# Fitting an antibody to a Trp-rich protein

The surface this antibody Fv covers is largely polar: a strand of the target, the short helix after it and nearby loops. The target is a TIGR02450 family Trp-rich protein from Gammaproteobacteria, possibly a single domain of it. All structures and binding changes here are computational predictions, not observations.

Target sequence: MHQINPNKLLLSKWTSTSPQYKEKHFIVTKLIRDEEETVIECVLEAVINKNQHTTPWQVLKSSDNWQQGWK

Starting design: VH: QVQLQQSGADLVRPGASVKLSCTASGFTITNYDMHWVKQRPEQGLEWIGRIVPRSGETKYAPKFQDKATLTADTSSNTAYLQLSSLTSEDTAVYYCGRGYFITSWGQGTTLTVSS VL: DIVMTQSQKLMSTSVGDRVSITCKASQIISNNLAWYQQKPGQSPKPLIYLADIRYTGVPDRFTGSGSGTDFTLTINNVQSDDLADYFCLQFYSEPWTFGAGTKLELK

Predicted starting complex, target first:
């Protein structure tokens, strides 16, 4: 389980341990906030094809599925 | 506010094709995976597939591989589900959804396939 | 394909009770499980995602638990408004699969 400050996720680099569409390496390109300025989602952009997947930021806490950095 | 507005109910004949639409407001579909789900009383909810609108890349559940075609038009912020060679087994409610998992659902489109 | 089994198809309960609805995966799915509520004539509404995180606006009497293969949705202090179908979704591996659902009815 990763320790994450979601307010510092922008431009962070991530590696999927179970790649789909050959998408292994990602950059967080956007944070989505609620009306109280709390981060709820982030946009993961795949390096290989630039596909964008908006996801609840808590998905990245799972060390089974995600590694911080490009590994 | 996030909304997914689906096309209206349709009554079609066996053997025909139909194209269902799902128009987004309050967000751009370019940033989201878009999903389609079939619901029938006896068979429950079945995931048809998803599309990545930015690239047009798709994945289908195996049972829908030869039945369904997913497309997206980012300029109109609309996702589409086309169903071909319709049979009575295609009579169902069809939902669109968005997200990494399905976090928002459209209102559903009832499709009736009848002679 | 990953099979999601909700062994309880129908549950009868009373207002104020505590109810647990189970969902079992045929293989390990980590915490990639969501719970949905669906009332007749309506689209599904998200309740819980990542096994135990409540979706925005969901009352705290709804709780999710479990990981791996065994998951539970617990409804504390059941209200009459909770009469609905409840189903799980695994989003670990495509094709995504749903449980068959558990209908909650009040006595």
């Amino acid at each position: 389980m990763h320790q994450i400050n979601p307010n510092k996720l922008l431009l962070s680099k991530w590696t999927s341990t179970s790649p789909q569409y050959k998408e292994k390496h990602f950059i967080v390109t956007k944070l989505i906030r609620d009306e109280e300025e709390t981060v709820i989602e982030c946009v993961l952009e795949a390096v290989i094809n630039k596909n964008q997947h908006t996801t609840p930021w808590q998905v990245l806490k799972s060390s089974d599925n995600w590694q911080q950095g490009w590994k | 506010q996030v909304q997914l507005q689906q096309s209206g109910a349709d009554l079609v004949r066996p053997g025909a094709s139909v194209k269902l639409s799902c128009t987004a407001s309050g967000f751009t579909i370019t940033n989201y995976d878009m999903h389609w789900v079939k619901q029938r009383p006896e068979q429950g909810l079945e995931w048809i597939g998803r599309i990545v609108p930015r690239s047009g890349e798709t994945k289908y559940a195996p049972k829908f591989q030869d039945k369904a075609t997913l497309t997206a038009d980012t300029s109109s912020n609309t996702a589409y589900l086309q169903l071909s060679s319709l049979t009575s087994e295609d009579t169902a409610v069809y939902y669109c959804g968005r997200g990494y998992f399905i976090t928002s659902w459209g209102q559903g489109t009832t499709l009736t396939v009848s002679s | 394909d990953i099979v999601m089994t909700q062994s309880q198809k129908l549950m009868s309960t009373s207002v104020g009770d505590r109810v647990s609805i189970t969902c079992k995966a045929s293989q390990i799915i980590s915490n990639n499980l969501a719970w949905y509520q669906q009332k007749p004539g309506q689209s599904p509404k998200p309740l819980i995602y990542l096994a135990d995180i409540r979706y925005t606006g969901v009352p705290d009497r709804f709780t999710g638990s479990g990981s791996g293969t065994d998951f539970t949705l617990t409804i504390n202090n059941v209200q009459s408004d909770d009469l609905a179908d409840y189903f799980c979704l695994q989003f670990y591996s495509e094709p995504w699969t749903f449980g068959a659902g558990t209908k909650l009815e009040l006595k």

Numbering is sequential along each chain. Binder residues carry VH or VL, and all others belong to the target. VH covers the strand around His53 and Thr54 and reaches Tyr21, while VL meets Pro56, Gln58 and Val59. Each mutant is made from the running best, initially the starting design, and compared with it.

## 1. VH Asp33Ser

VH Asp33, in CDR-H1, lies against His53 and hydrogen-bonds to it. Is predicted binding worse or better with serine here?

Much worse. The mutant has no reliable docked arrangement, so its contacts cannot be read. Serine is shorter and uncharged, and probably cannot replace the carboxylate as a partner for histidine.

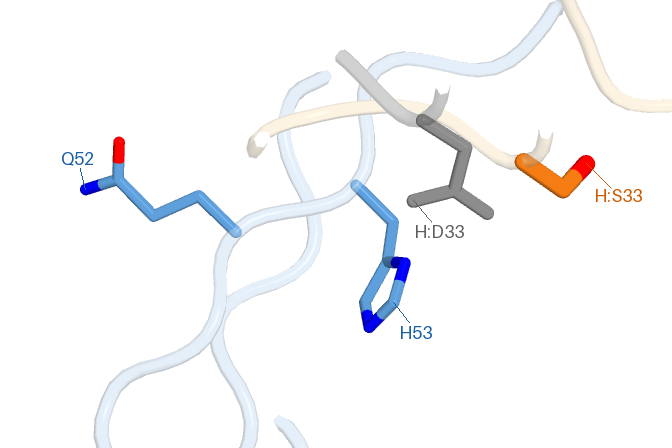
VH Asp33Ser beside Gln52 and His53, with the old side chain gray, the new one orange and target residues blue. Throughout, dashed lines are the polar contacts of just the one model drawn; the text follows the consensus of the predictions, so the two can differ.

## 2. VH Tyr32Trp

VH Tyr32 rests against Thr54. Can a tryptophan mutant out-bind the running best in the model?

No, it roughly ties and is not kept. Tryptophan also rests on Thr54, and the larger ring seems to find nothing more to grip.

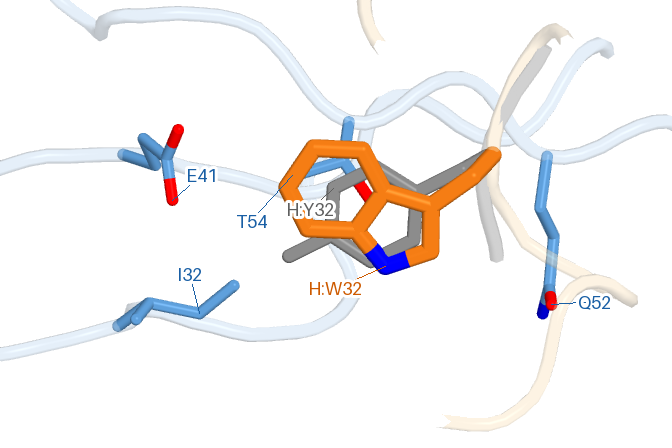
VH Tyr32Trp with Ile32, Glu41, Gln52 and Thr54.

## 3. VL Glu94Lys

VL Glu94, in CDR-L3, only grazes Gln20. Does reversing its charge gain or lose predicted affinity?

It loses affinity. The lysine makes no lasting target contact, and VH Arg50 loses its hydrogen bonds to Gln20 and Tyr21 and its packing on Tyr21. An acid here may help position that arginine, which lysine would repel.

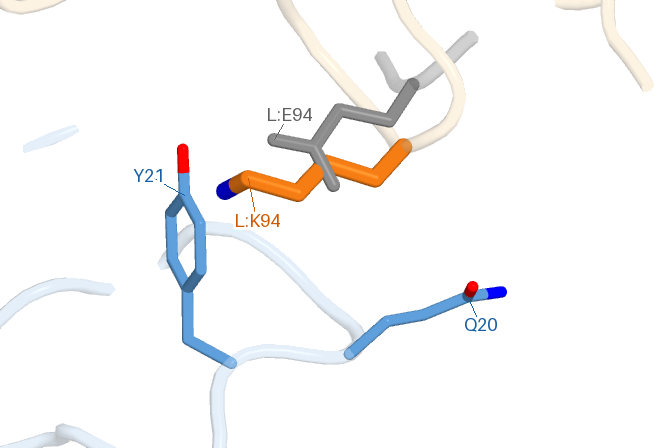
VL Glu94Lys with Gln20 and Tyr21.

## 4. VH Val52Gln

VH Val52, in CDR-H2, nestles among Tyr21, Asn51 and His53. With glutamine, does the modelled binder hold the target more or less avidly?

Less avidly, it seems. Glutamine keeps those neighbours and hydrogen-bonds to His53, while VH Glu57 gains a bond to Asn49. The added bonds do not explain the loss; perhaps a compact nonpolar group fits this space better than a long, flexible amide.

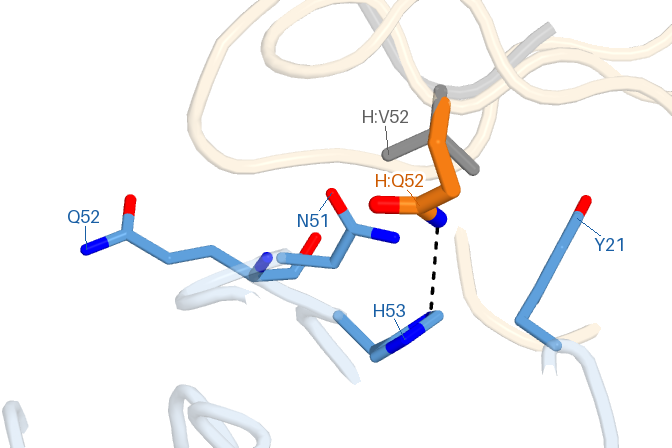
VH Val52Gln with Tyr21, Asn51, Gln52 and His53.

## 5. VH Ser55Thr

VH Ser55, also in CDR-H2, hydrogen-bonds to Asn51. Is predicted binding worse or better with threonine's extra methyl group?

Worse. Threonine keeps the bond and presses against Asn51, but VH Val52 slips off His53. Branching so near the backbone may nudge the loop out of place.

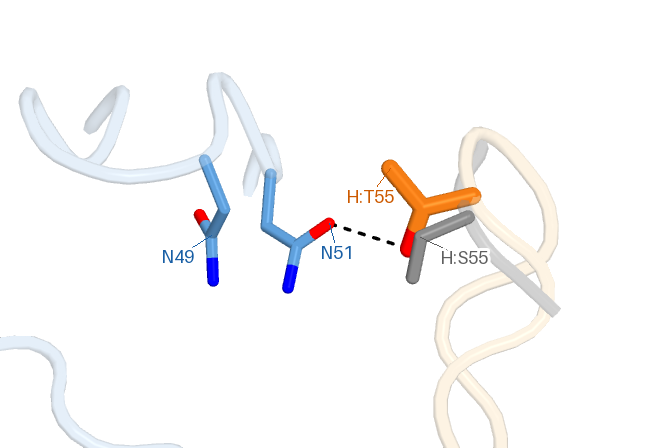
VH Ser55Thr with Asn49 and Asn51.

## 6. VH Ser55Asp, VL Asn32Gln and VL Leu50Tyr

VH Ser55 bonds to Asn51, VL Asn32 brushes Asn65, and VL Leu50 lies on Gln58 and Val59. Can aspartate, glutamine and tyrosine in their places out-bind the running best computationally?

No, the mutant falls far short, with no dependable binding mode. A new charge near Asn51 or a bulky ring against the helix could be responsible, but the mutations cannot be separated.

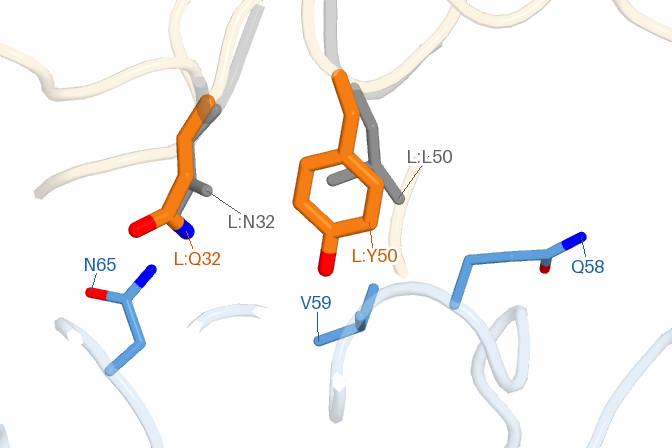
VL Leu50Tyr and VL Asn32Gln overlaid on the earlier design's pose, with Gln58, Val59 and Asn65.

## 7. VH Asn31Ser

VH Asn31, in CDR-H1, hydrogen-bonds to Thr54 through its backbone. Does the serine mutant gain or lose predicted affinity?

It gains affinity and becomes the running best. The backbone bonds remain, and serine now sits against Gln52. The smaller side chain probably lets the loop settle more snugly onto the strand.

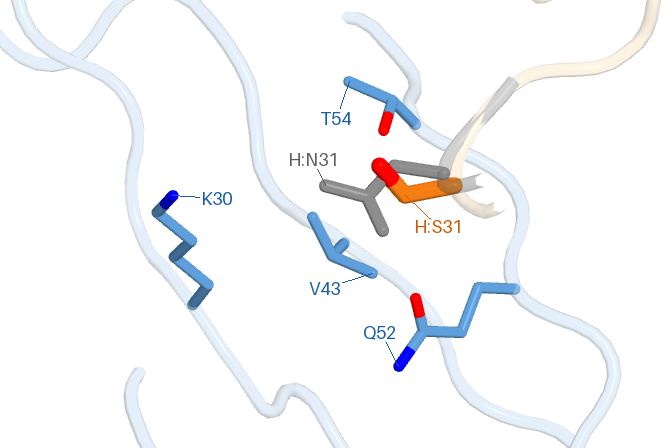
VH Asn31Ser with Lys30, Val43, Gln52 and Thr54.

## 8. VH Gly99Phe

VH Gly99, in CDR-H3, scarcely reaches Thr54. With phenylalanine, is the binder expected to hold on more or less avidly?

Less avidly. The ring does meet Glu41 and Pro56, but covering a carboxylate with a nonpolar group can be costly, and the loop may need glycine's flexibility.

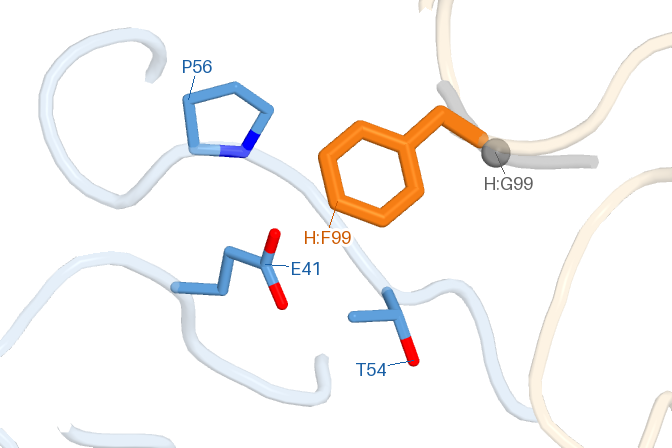
VH Gly99Phe with Glu41, Thr54 and Pro56.

## 9. VH Asp33Thr and VH Val52Leu

VH Asp33 bonds to His53, and VH Val52 touches Tyr21, Asn51 and His53. Is predicted binding worse or better with threonine and leucine, respectively?

Worse. Threonine hardly reaches His53, and both the leucine and VH Glu57 lose touch with Tyr21. New hydrogen bonds from VH Ser31 to Thr54 and VH Tyr32 to Glu41, plus VH Tyr100 packing on Trp66, do not compensate. The loss fits the earlier single mutants at both positions, though neither mutation can be blamed alone.

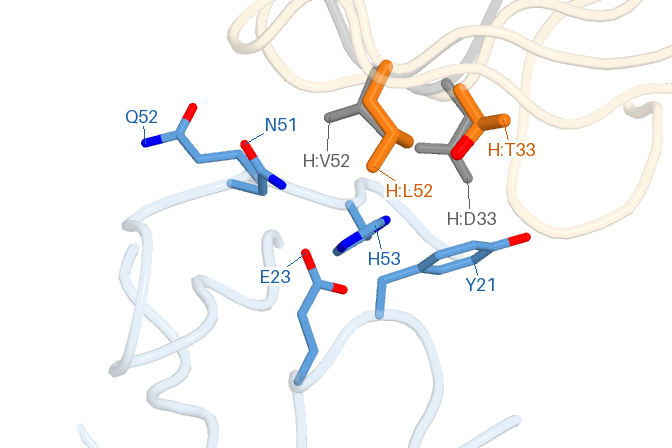
VH Val52Leu and VH Asp33Thr with Tyr21, Glu23, Asn51, Gln52 and His53.

## 10. VH Glu57Tyr

VH Glu57, in CDR-H2, leans on Tyr21 and bonds to Asn51, close to the like charge of Glu23. Can tyrosine out-bind the running best in the model?

No, it about ties and is set aside. Tyrosine keeps the Tyr21 contact but drops both the repulsion and the Asn51 bond, changes that may cancel. VH Ser31 trades its packing on Gln52 for a hydrogen bond.

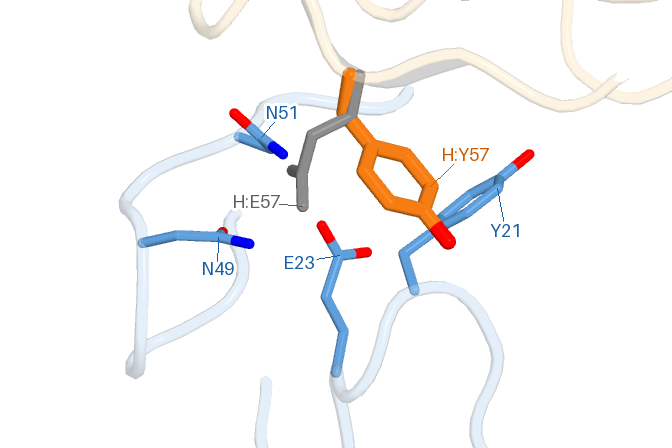
VH Glu57Tyr with Tyr21, Glu23, Asn49 and Asn51.

## 11. VH Ser55Lys, VH Tyr100His and VL Leu50Ile

VH Ser55 bonds to Asn51, VH Tyr100 covers Thr55, Pro56 and Val59, and VL Leu50 meets Gln58 and Val59. Do lysine, histidine and isoleucine together gain or lose predicted affinity?

They lose a great deal, and no trustworthy complex emerges. Altering both residues that cover Val59 may undo the packing there, but the lysine could also be at fault.

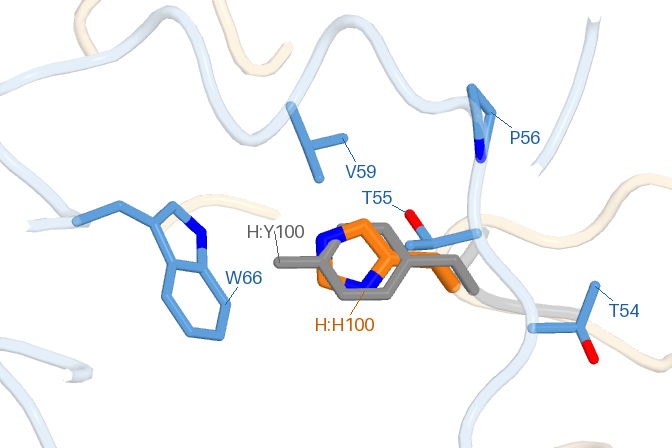
VH Tyr100His with Thr54, Thr55, Pro56, Val59 and Trp66.

## 12. VH Glu57Asp and VL Glu94Asp

VH Glu57 touches Tyr21 and Asn51 near Glu23, while VL Glu94 skims Gln20. With both acids shortened, does the modelled binder hold on more or less avidly?

More avidly, it seems, and this becomes the running best. Both aspartates keep the old contacts, and the repulsion from Glu23 persists. VH Asp33 loses its packing on His53, and VH Arg50 its packing on Tyr21. The contacts do not explain the gain, and neither mutation can claim it alone.

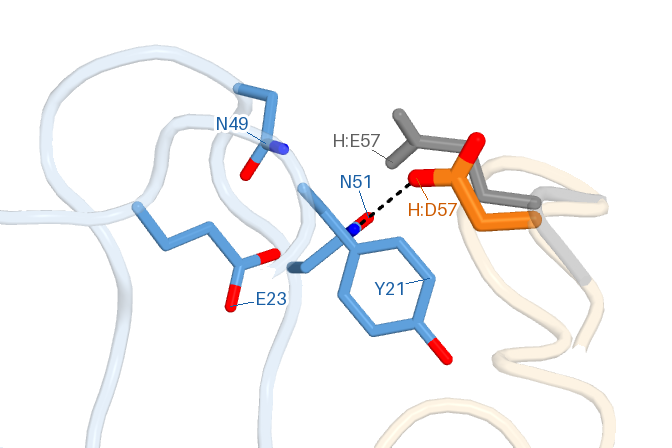
VH Glu57Asp with Tyr21, Glu23, Asn49 and Asn51.

## 13. VH Ser55Leu

VH Ser55 still offers its hydroxyl to Asn51. Is predicted binding worse or better with leucine?

Neither; it is about unchanged, and serine stays. Leucine gives up the bond and lies against Asn49, while VH Arg54 stops packing on Gln52. The bond thus appears replaceable, and leucine, which branches farther out than threonine, may disturb the loop less.

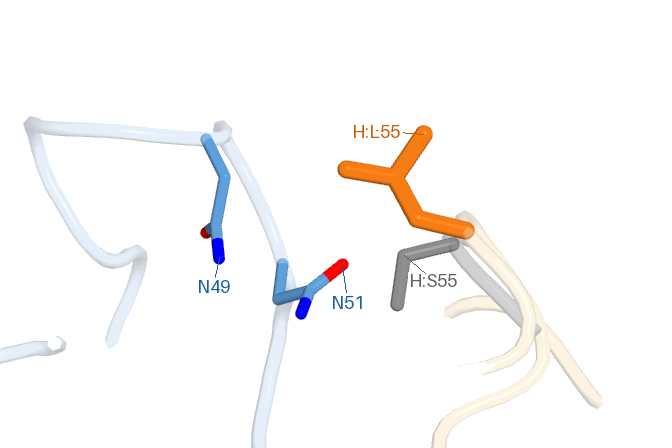
VH Ser55Leu with Asn49 and Asn51.

## 14. VH Phe101Ile, VH Thr103Asn and VL Ile53Leu

In CDR-H3, VH Phe101 rests on Pro56 and VH Thr103 just reaches Glu41; in CDR-L2, VL Ile53 lies against Gln58. Can isoleucine, asparagine and leucine, respectively, out-bind the running best in the model?

Yes, they can, and all three carry forward. Asparagine hydrogen-bonds to Glu41, leucine stays on Gln58, and isoleucine only brushes Pro56. VH Asp33 regains its packing on His53 and VH Tyr100 its backbone bond to Thr54, though VH Arg50 loses its bond to Tyr21. An amide donor suits Glu41's carboxylate and may contribute, but the credit belongs to the set.

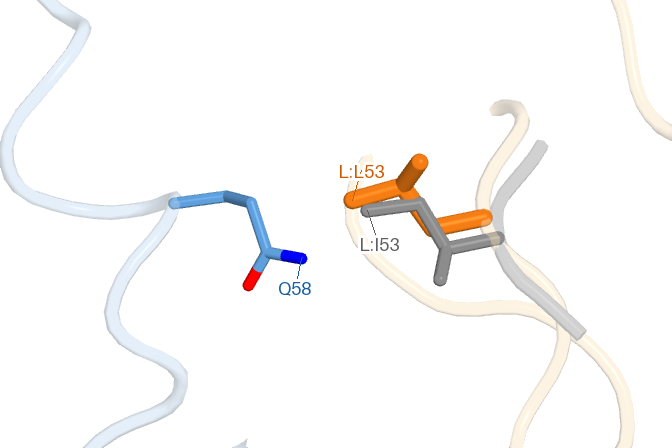
VL Ile53Leu with Gln58.

## 15. VH Ser31Asp

VH Ser31 sits against Gln52, its backbone bonded to Thr54. Does aspartate gain or lose predicted affinity?

It loses affinity. The backbone bonds survive, but the Gln52 contact goes, as does a salt bridge between VH Arg54 and Glu45. Like the original asparagine, aspartate may be too large, and its charge might distract the arginine.

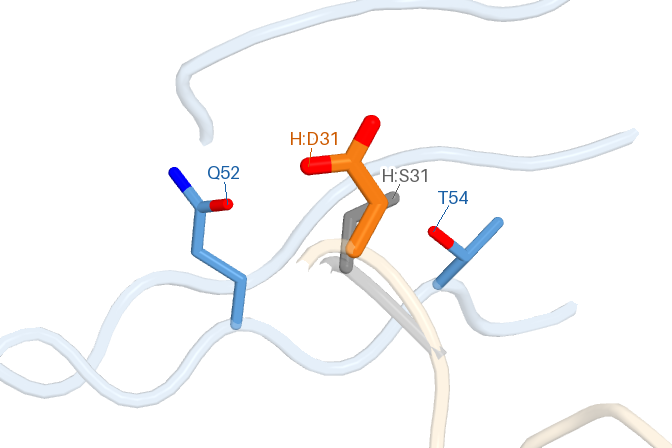
VH Ser31Asp with Gln52 and Thr54.

## 16. VH Thr58His and VL Asn31Ser

VH Thr58 grazes Tyr21, and VL Asn31 grazes Met1. With histidine and serine, is the binder expected to hold on more or less avidly?

Apparently neither, so the pair is not kept. Histidine still only skims Tyr21, and serine has no stable target contact. Both positions probably lie too far out to matter much.

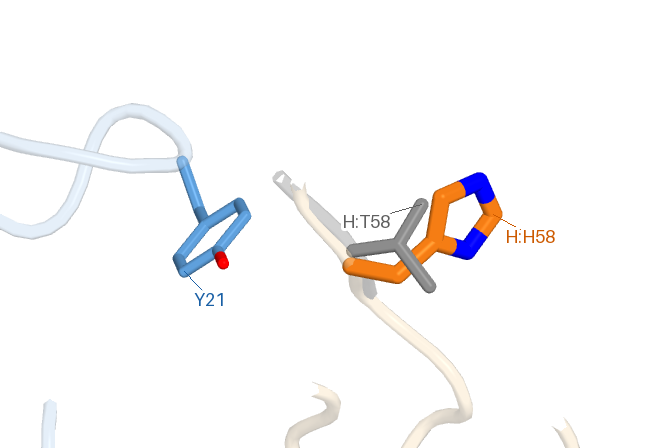
VH Thr58His with Tyr21.

## 17. VL Tyr49Gly and VL Leu50Gly

VL Tyr49, a framework residue, lies on Pro56, and VL Leu50 covers Gln58 and Val59. Is predicted binding worse or better with glycine at both?

Much worse. Neither glycine holds a contact, and a restored bond from VH Arg50 to Tyr21 does not make up for it. Removing both side chains probably uncovers a nonpolar patch and loosens the VL backbone.

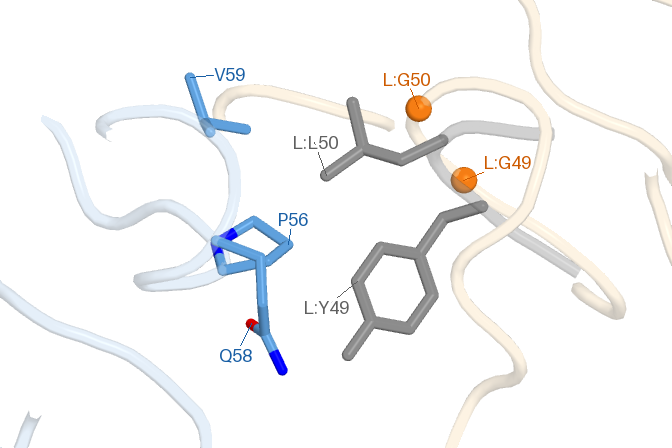
VL Leu50Gly and VL Tyr49Gly with Pro56, Gln58 and Val59.

## What this target wants from a binder

The overall best is mutant 14, carrying VH Asn31Ser, Glu57Asp, Phe101Ile and Thr103Asn with VL Ile53Leu and Glu94Asp. It is predicted to bind far better than the starting design, with a confidently modelled interface.

Final design: VH: QVQLQQSGADLVRPGASVKLSCTASGFTITSYDMHWVKQRPEQGLEWIGRIVPRSGDTKYAPKFQDKATLTADTSSNTAYLQLSSLTSEDTAVYYCGRGYIINSWGQGTTLTVSS VL: DIVMTQSQKLMSTSVGDRVSITCKASQIISNNLAWYQQKPGQSPKPLIYLADLRYTGVPDRFTGSGSGTDFTLTINNVQSDDLADYFCLQFYSDPWTFGAGTKLELK

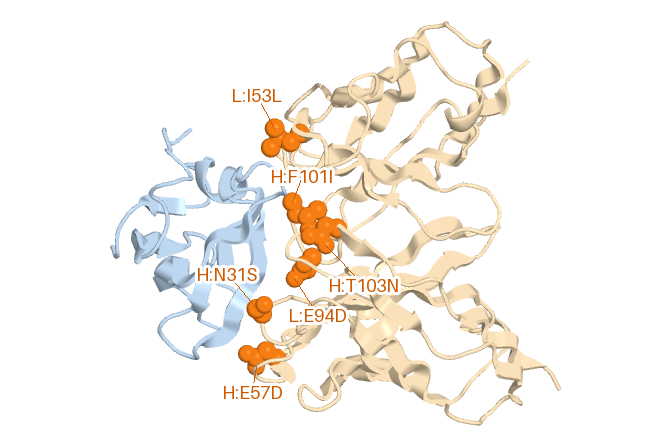
The final complex, with the target pale blue, the binder pale orange and side chains that differ from the start as orange spheres.

Along the strand, the predictions favor a small serine at VH 31 beside Gln52, aspartate at VH 33 for His53, and a compact valine at VH 52. The backbones of VH Ser31 and VH Tyr100 bond to Thr54, against which either tyrosine or tryptophan serves at VH 32. VH Arg54, never varied, ties in Glu45, Lys50 and Gln52.

Around Pro56 and the helix, they favor keeping the ring and aliphatic cover of VH Tyr100, VL Tyr49 and VL Leu50. Aspartates at VH 57 and VL 94 are favored as a pair, as is the set of VH Ile101, VH Asn103 and VL Leu53.

They argue against short hydroxyl side chains at VH 33, longer residues at VH 52, aspartate at VH 31, threonine at VH 55, phenylalanine at VH 99 and lysine at VL 94. On this surface, extra contacts alone do not ensure stronger predicted binding.